# Side-chain substitutions in a minibinder for a DUF4440 protein

The site on this target, a DUF4440 domain-containing protein from Ferrovibrio sp., mixed nonpolar, polar and charged groups across strands and loops. The problem for a helical binder was to cover nonpolar surface while compensating polar groups for the water they lost. All structures and outcomes here were computed, and no affinity was measured.

Target: MPTSRKDIRVNEQGILDLEAKRLEATIGGNLQALDEYLGDTLVYIHTNGICDSKQSLIKSIADGMRKYTKLAPRKSDVRRFGEIFIITGEMDISYIARGTSNDATIMFSATWYAEARSTHLVSWQSSPSTFRS

Starting binder: GEERRLEEIVRRVERERREFYEALDDEREQRERMSAGRQEAARRLRRRLRALSARLARHARRYRQNRPVDLRELERDAEEFRRYLRVYSHVLYL

Co-folded model of the target and the binder:
């Protein structure tokens, strides 16, 4: 039960900050940070329909199968449902495939579960974007 | 000049063709986990890229043999290969 002091609880901006840190960790290949940000029950659905777990996603980054050099949200909307926060938006991505840099834009949905002592990503889904700027 | 430009394009083509062959291995490893629509897209792109790769191999071979190479044709084929390779990469890695 909370005391009269404010519980430490994340808000919508805090969720956006965590997502930004997760994206930075992904770019940097910071596997320890990813272990903290990704939930054990994560379901991560890529644009091609491949579904990763937390461990297989981390492995794909560790092995260099997925190497990102830019993960930049263009716009994001955050909705809160109790302990669940849902981010939807568009993202500019740069990635390296076999030594060659490629650029793309995706649409995405990211779901964060905010518990008292931990907040982590539990669901991700993306699709190719038809919008280009 | 033109010889420097040809060398630059041929080196790029050789690099990107190696990338394509490595991507073929990656596709084989993950193909059955992809959605059916993405599997079909990958197959179509793979076929087109193989045809372009063969054309580019002929250009590169001629260049390395000190034989004349049509720069416009090389540039056209190289850019088409790069464009399809980018889409193929999106299907596999995005």
């Amino acid at each position: 039960m909370p005391t009269s002091r404010k519980d430490i609880r994340v808000n919508e901006q805090g969720i956006l900050d965590l997502e930004a840190k997760r994206l930075e960790a992904t770019i940097g290949g910071n596997l320890q940070a990813l272990d903290e940000y990704l939930g054990d029950t994560l379901v991560y659905i890529h644009t091609n329909g491949i579904c990763d777990s937390k461990q297989s996603l981390i492995k794909s980054i560790a092995d260099g199968m997925r190497k990102y050099t830019k993960l930049a949200p263009r716009k994001s909307d955050v909705r809160r449902f109790g302990e669940i926060f849902i981010i939807t938006g568009e993202m500019d991505i740069s990635y390296i495939a076999r030594g060659t840099s490629n650029d793309a834009t995706i649409m995405f949905s990211a779901t964060w579960y905010a518990e008292a002592r931990s907040t982590h990503l539990v669901s991700w889904q993306s699709s190719p974007s038809t919008f280009r700027s | 000049g033109e010889e420097r430009r040809l060398e630059e394009i041929v080196r790029r083509v050789e690099r990107e063709r190696r990338e394509f062959y490595e991507a073929l291995d990656d596709e084989r490893e993950q193909r059955e986990r992809m959605s059916a629509g993405r599997q079909e897209a990958a197959r179509r792109l793979r076929r087109r890229l193989r045809a372009l790769s063969a054309r580019l191999a002929r250009h590169a071979r001629r260049y390395r043999q000190n034989r004349p190479v049509d720069l416009r044709e090389l540039e056209r084929d190289a850019e088409e290969f790069r464009r399809y390779l980018r889409v193929y990469s999106h299907v596999l890695y995005l």

Substitutions were made in the binder, each variant being built on the baseline, the best design up to that point.

## M34→G and H90→D

M34, in a loop, rested against target I50. H90, in helix 3, packed against target Y95 and A104 and hydrogen-bonded to Y95 and the D103 backbone. With both substitutions, the binder was predicted to bind more loosely.

No reliable complex emerged, and the starting design remained the baseline. Glycine may have cost packing, or aspartate may have been repelled by target D103.

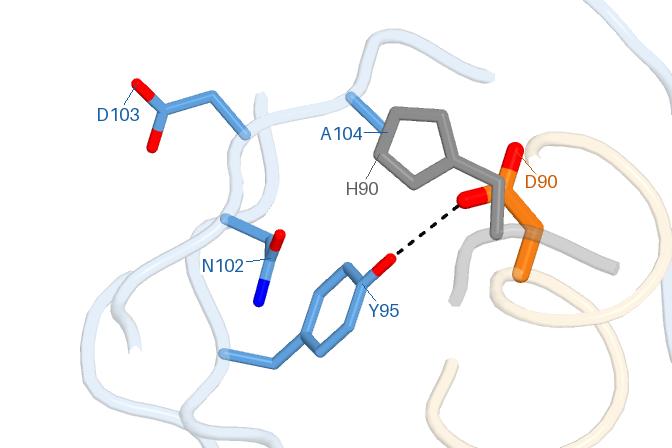
H90→D near target Y95, D103 and A104, with the old side chain gray, the new one orange and target residues blue. Here and below, any dashes link polar atoms that lie close in one sampled model; some don't hold up in repeat predictions, and the text doesn't count them.

## E7→R, E19→A and L94→G

In helix 1, E7 had no steady partner and E19 hydrogen-bonded to target T100. The terminal L94 lay against target T47, I93, Y95, A104 and I106. The predicted result was essentially no net effect, so the baseline stayed.

R7 found no partner, A19 only grazed target R98 and T100, and G94 made backbone hydrogen bonds to target T47 and Y95. These bonds and new contacts from binder S89 and Y93 perhaps offset the lost packing.

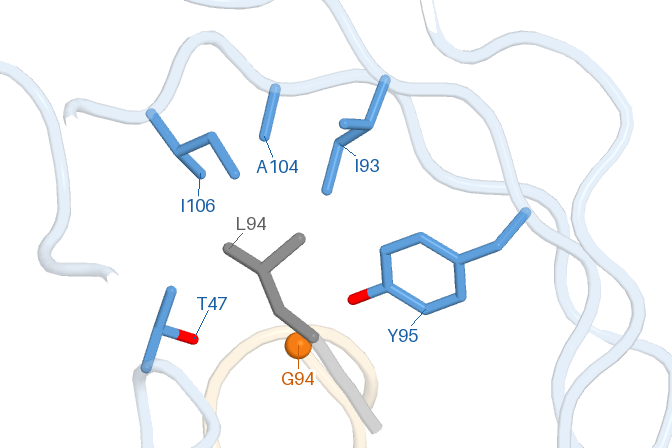
L94→G among target T47, I93, Y95, A104 and I106.

## R82→K and S89→A

Both sat in helix 3, where R82 had no lasting contact and S89 made a backbone hydrogen bond to target Y95. Predicted recognition improved, and this variant became the baseline.

K82 remained free, and A89 merely brushed target Y95 and N102. The contacts did not explain the gain, although alanine may have stabilized the helix.

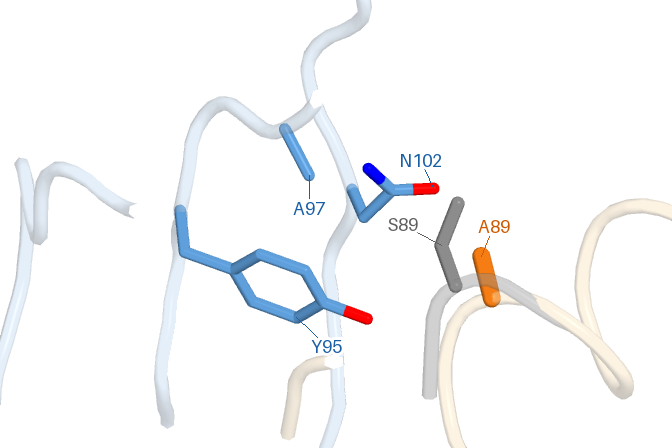
S89→A beside target Y95, A97 and N102.

## E19→K

This substitution reversed the charge of the helix 1 residue bonded to target T100. All told, the variant was predicted to bind far more weakly and was discarded.

The model could not place it reliably. Since alanine had been tolerated in combination, repulsion from target R98 seemed a likelier cause than the missing hydrogen bond.

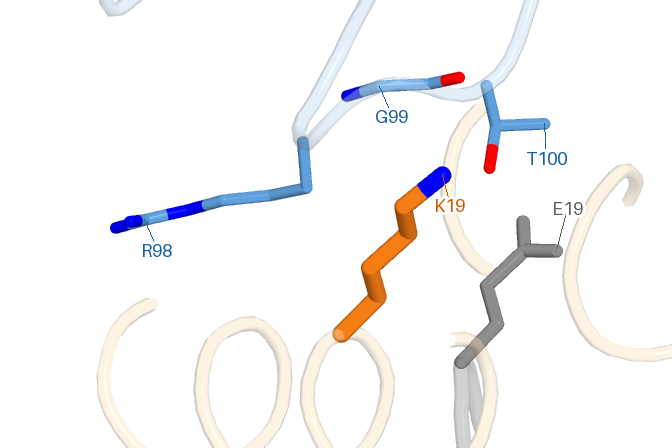
E19→K facing target R98, G99 and T100.

## H90→N

H90 now packed against target Y95 and F131, with hydrogen bonds to Y95 and the D103 backbone. The predicted outcome was an improvement, and N90 was carried forward.

Asparagine bonded to target Y95 through both backbone and side chain, while binder Y93 gained packing against target M65. A compact, neutral amide probably suited this polar niche better than the ring.

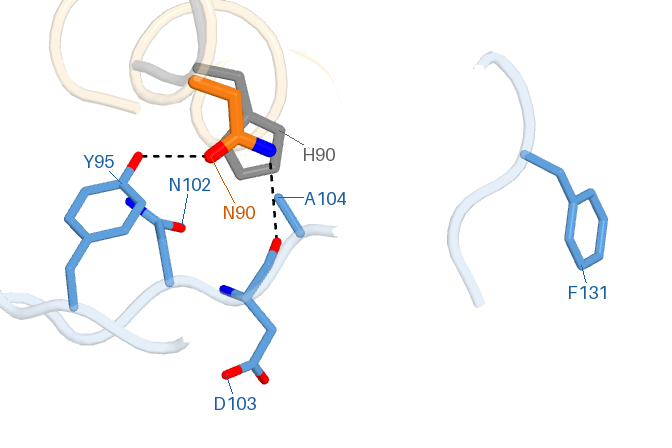
H90→N near target Y95, D103 and F131.

## A54→P

A54, in helix 2, made no steady target contact. With proline there, the binder was expected to bind about as before, and alanine stayed.

P54 also lay off the interface, although binder N90 gained a hydrogen bond to target N102. Proline usually disrupts helices, but any distortion apparently spared the binding face.

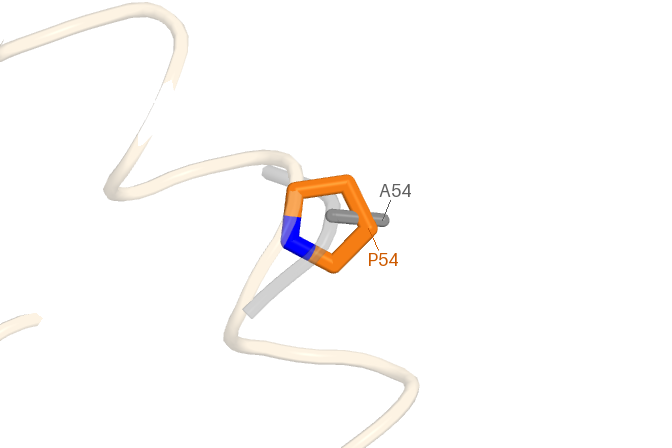
A54→P, with no target residue close enough to draw.

## N90→D and Y93→D

N90 bonded to target Y95. Y93, also in helix 3, covered target M65, Y95 and A97 and made a backbone hydrogen bond to R66. What followed was severe predicted impairment, and the variant was dropped.

No dependable pose remained. Either carboxylate could have been responsible, one by approaching target D103, the other by replacing an aromatic ring against nonpolar surface.

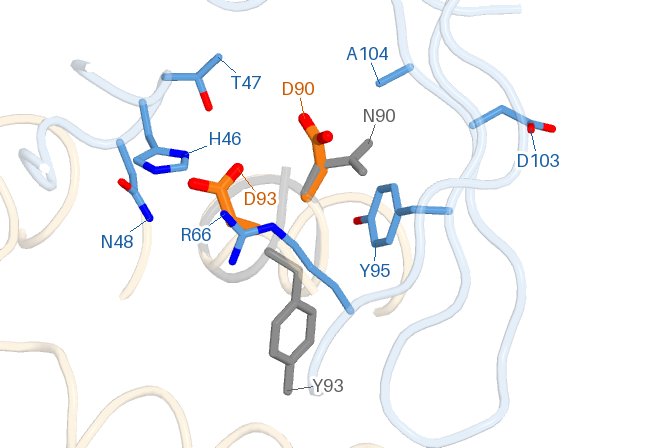
N90→D and Y93→D, laid onto the earlier pose, near target R66, Y95 and D103.

## R86→S

R86, in helix 3, just reached target N102. Predicted recognition roughly equaled that of the baseline, which was kept.

Serine touched the same residue just as lightly, suggesting that arginine had contributed little. Binder Y93 lost its contact with target M65, and L94 its bond to target T47, without evident cost.

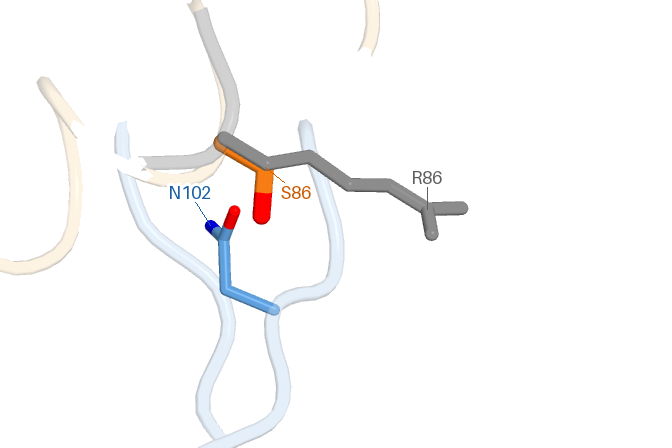
R86→S beside target N102.

## R38→A

R38, in helix 2, packed against target N48. Overall, the variant was predicted to bind more strongly and became the baseline.

Alanine preserved that packing. Binder S35 gained a hydrogen bond to the target N48 backbone and R86 one to target N102, although the Y93 contact with target M65 and the L94 bond to target T47 disappeared. The smaller side chain may have let the neighboring loop settle closer.

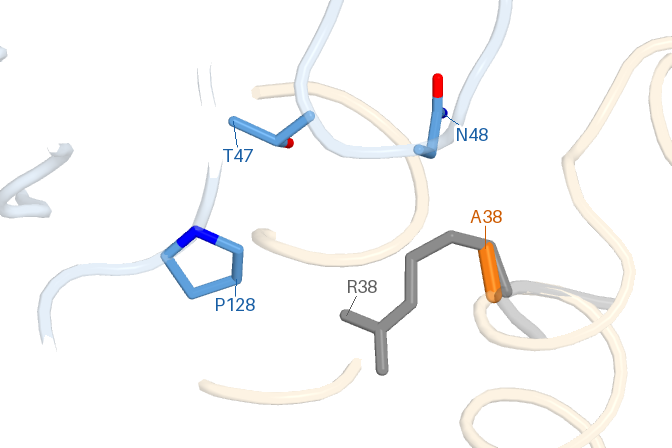
R38→A near target T47, N48 and P128.

## R64→H

R64, in helix 2, had no persistent partner. The predicted outcome was no appreciable change, so R64 remained.

Histidine found no partner either, consistent with a position away from the interface.

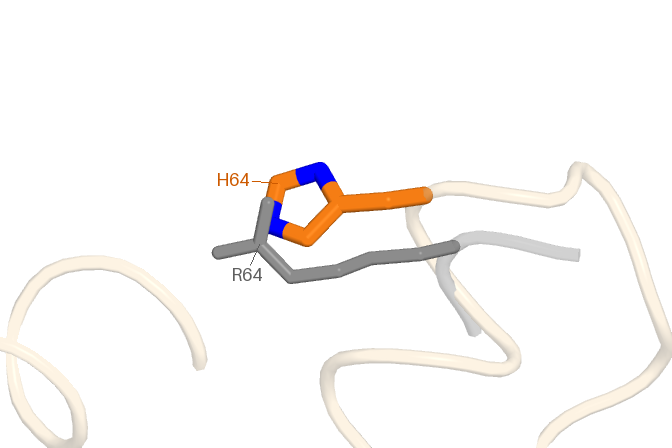
R64→H, with no target residue in drawing range.

## N90→E

N90 was hydrogen-bonded to target Y95 and the D103 backbone. Once glutamate replaced it, the binder was predicted to bind much more loosely, so asparagine was retained.

E90 traded those bonds for a salt bridge to target R132. Binder E19, M34 and A89 also lost contacts. The longer, charged side chain apparently fitted poorly, and one ion pair could not compensate.

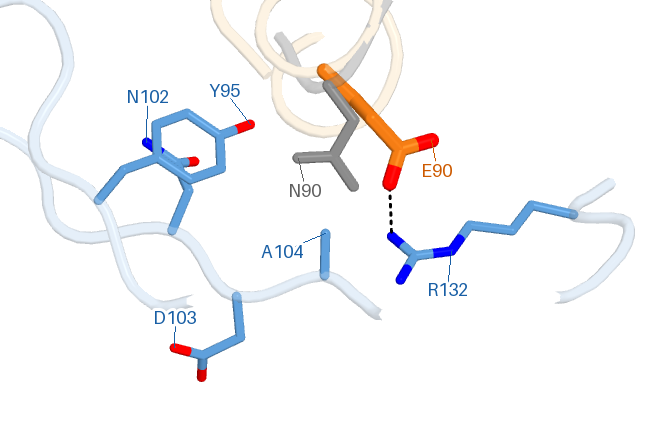
N90→E near target Y95, D103 and R132.

## D26→S and N90→M

D26, in helix 1, formed a salt bridge with target R98, while N90 held its bonds to target Y95 and D103. The predicted consequence was a large impairment, leaving the baseline unchanged.

S26 lost steady contact, and M90 only skimmed target Y95. New salt bridges, from binder E27 to target R98 and binder R33 to target D52, suggested a shifted pose. Both substitutions removed polar interactions, so neither could be blamed alone.

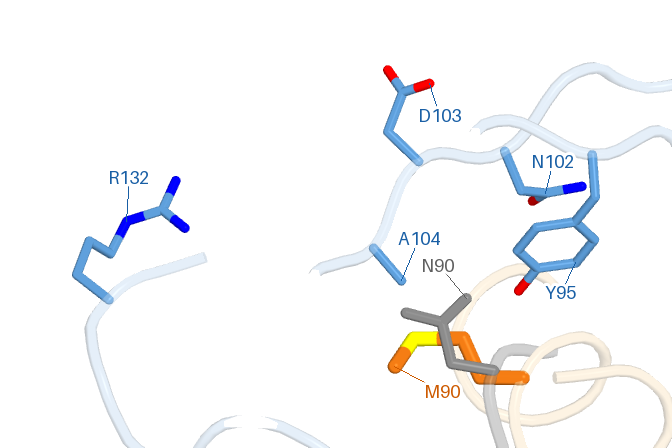
N90→M near target Y95, D103 and A104.

## L94→K

L94 occupied the largely nonpolar patch of target T47, I93, Y95, A104 and I106. Predicted recognition was far poorer than in the baseline, and lysine was not kept.

No convincing complex formed in the model. Glycine had been tolerated in combination, so burying a charge was probably more costly than losing leucine.

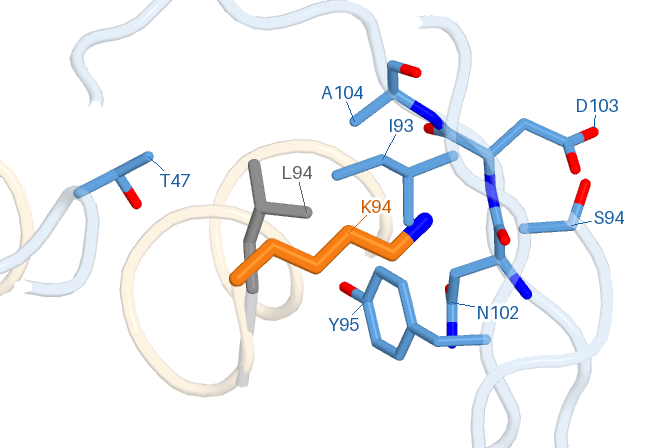
L94→K, laid onto the earlier pose, near target T47, I93, Y95 and A104.

## Q30→E

Q30, in helix 1, leaned on target I50. All told, this variant was expected to bind much more weakly and was set aside.

E30 kept that packing and added a salt bridge to target R66. Binder A23 and R33 gained contacts, while E19 and R86 lost theirs. The contacts did not clearly explain the loss, though desolvating a carboxylate beside isoleucine may have been expensive.

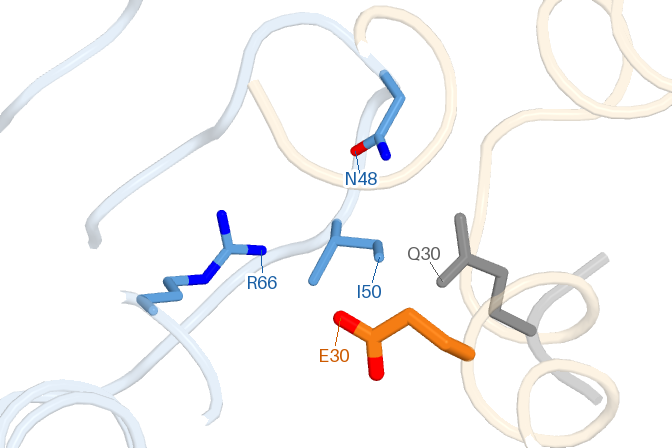
Q30→E near target N48, I50 and R66.

## E19→A, E22→L and L94→V

In helix 1, E19 packed against target T100 and E22 grazed target R98, while L94 still filled the nonpolar patch. The predicted outcome was an improvement, and all three were carried forward.

A19 touched target R98 and T100 lightly, and L22 packed against R98, plausibly along its aliphatic stem. V94 packed against target Y95 and A104 and made backbone hydrogen bonds to T47. Better packing or backbone pairing could have helped, but the contributions were not separable.

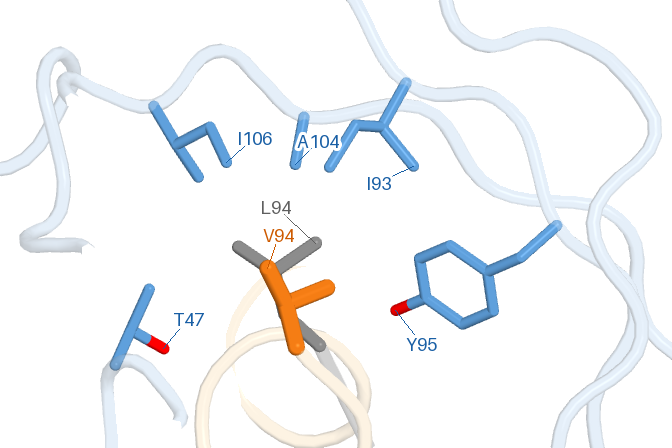
L94→V among target T47, I93, Y95, A104 and I106.

## R47→G and R86→N

Binder R47, in helix 2, had no steady contact, and R86 again barely reached target N102. With these substitutions, the binder was predicted to bind more tightly, and both were kept.

G47 stayed off the interface. N86 packed against target N102 and hydrogen-bonded to the D103 backbone. Binder K82 now bonded to the target S101 backbone, and A19 packed against target R98 and T100. The amide plausibly supplied a bond that serine had not, though glycine's role was untested.

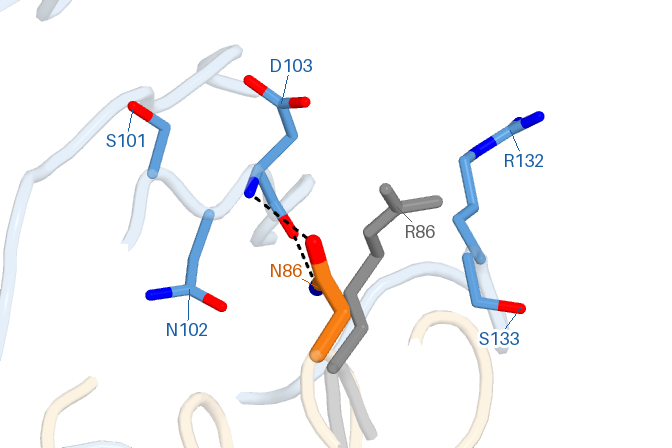
R86→N near target S101, N102 and D103.

## The resulting design

This last variant was the best overall, with a confidently modelled interface and far stronger predicted binding than the start.

Final binder: GEERRLEEIVRRVERERRAFYLALDDEREQRERMSAGAQEAARRLRGRLRALSARLARHARRYRQNRPVDLRELERDAEEFKRYLNVYANVLYV

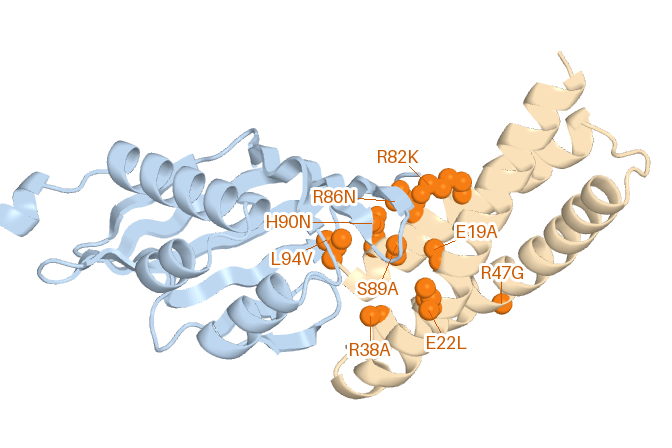
The final complex, with the target pale blue, the binder pale orange and side chains differing from the start as orange spheres.

## What the target wants

The predictions favored a binder anchored by the end of helix 3, whose backbone bonded to target T47, N48, R66 and Y95. Asparagine suited binder position 90 best, and the best design also had asparagine at 86, tyrosine at 93 over target Y95 and A97, and a small nonpolar residue at 94.

Elsewhere on the binder, A19, L22 and the salt-bridging D26 met target R98. Neutral Q30, with R33 and M34, covered target I50, while S35 and a small residue at 38 fitted against target N48.

The predictions disfavored lysine at binder positions 19 and 94 and glutamate at 30 and 90. Aspartate at 90 or 93 and methionine at 90 were also suspect, though tested only in combinations. A new salt bridge was no guarantee of better predicted binding.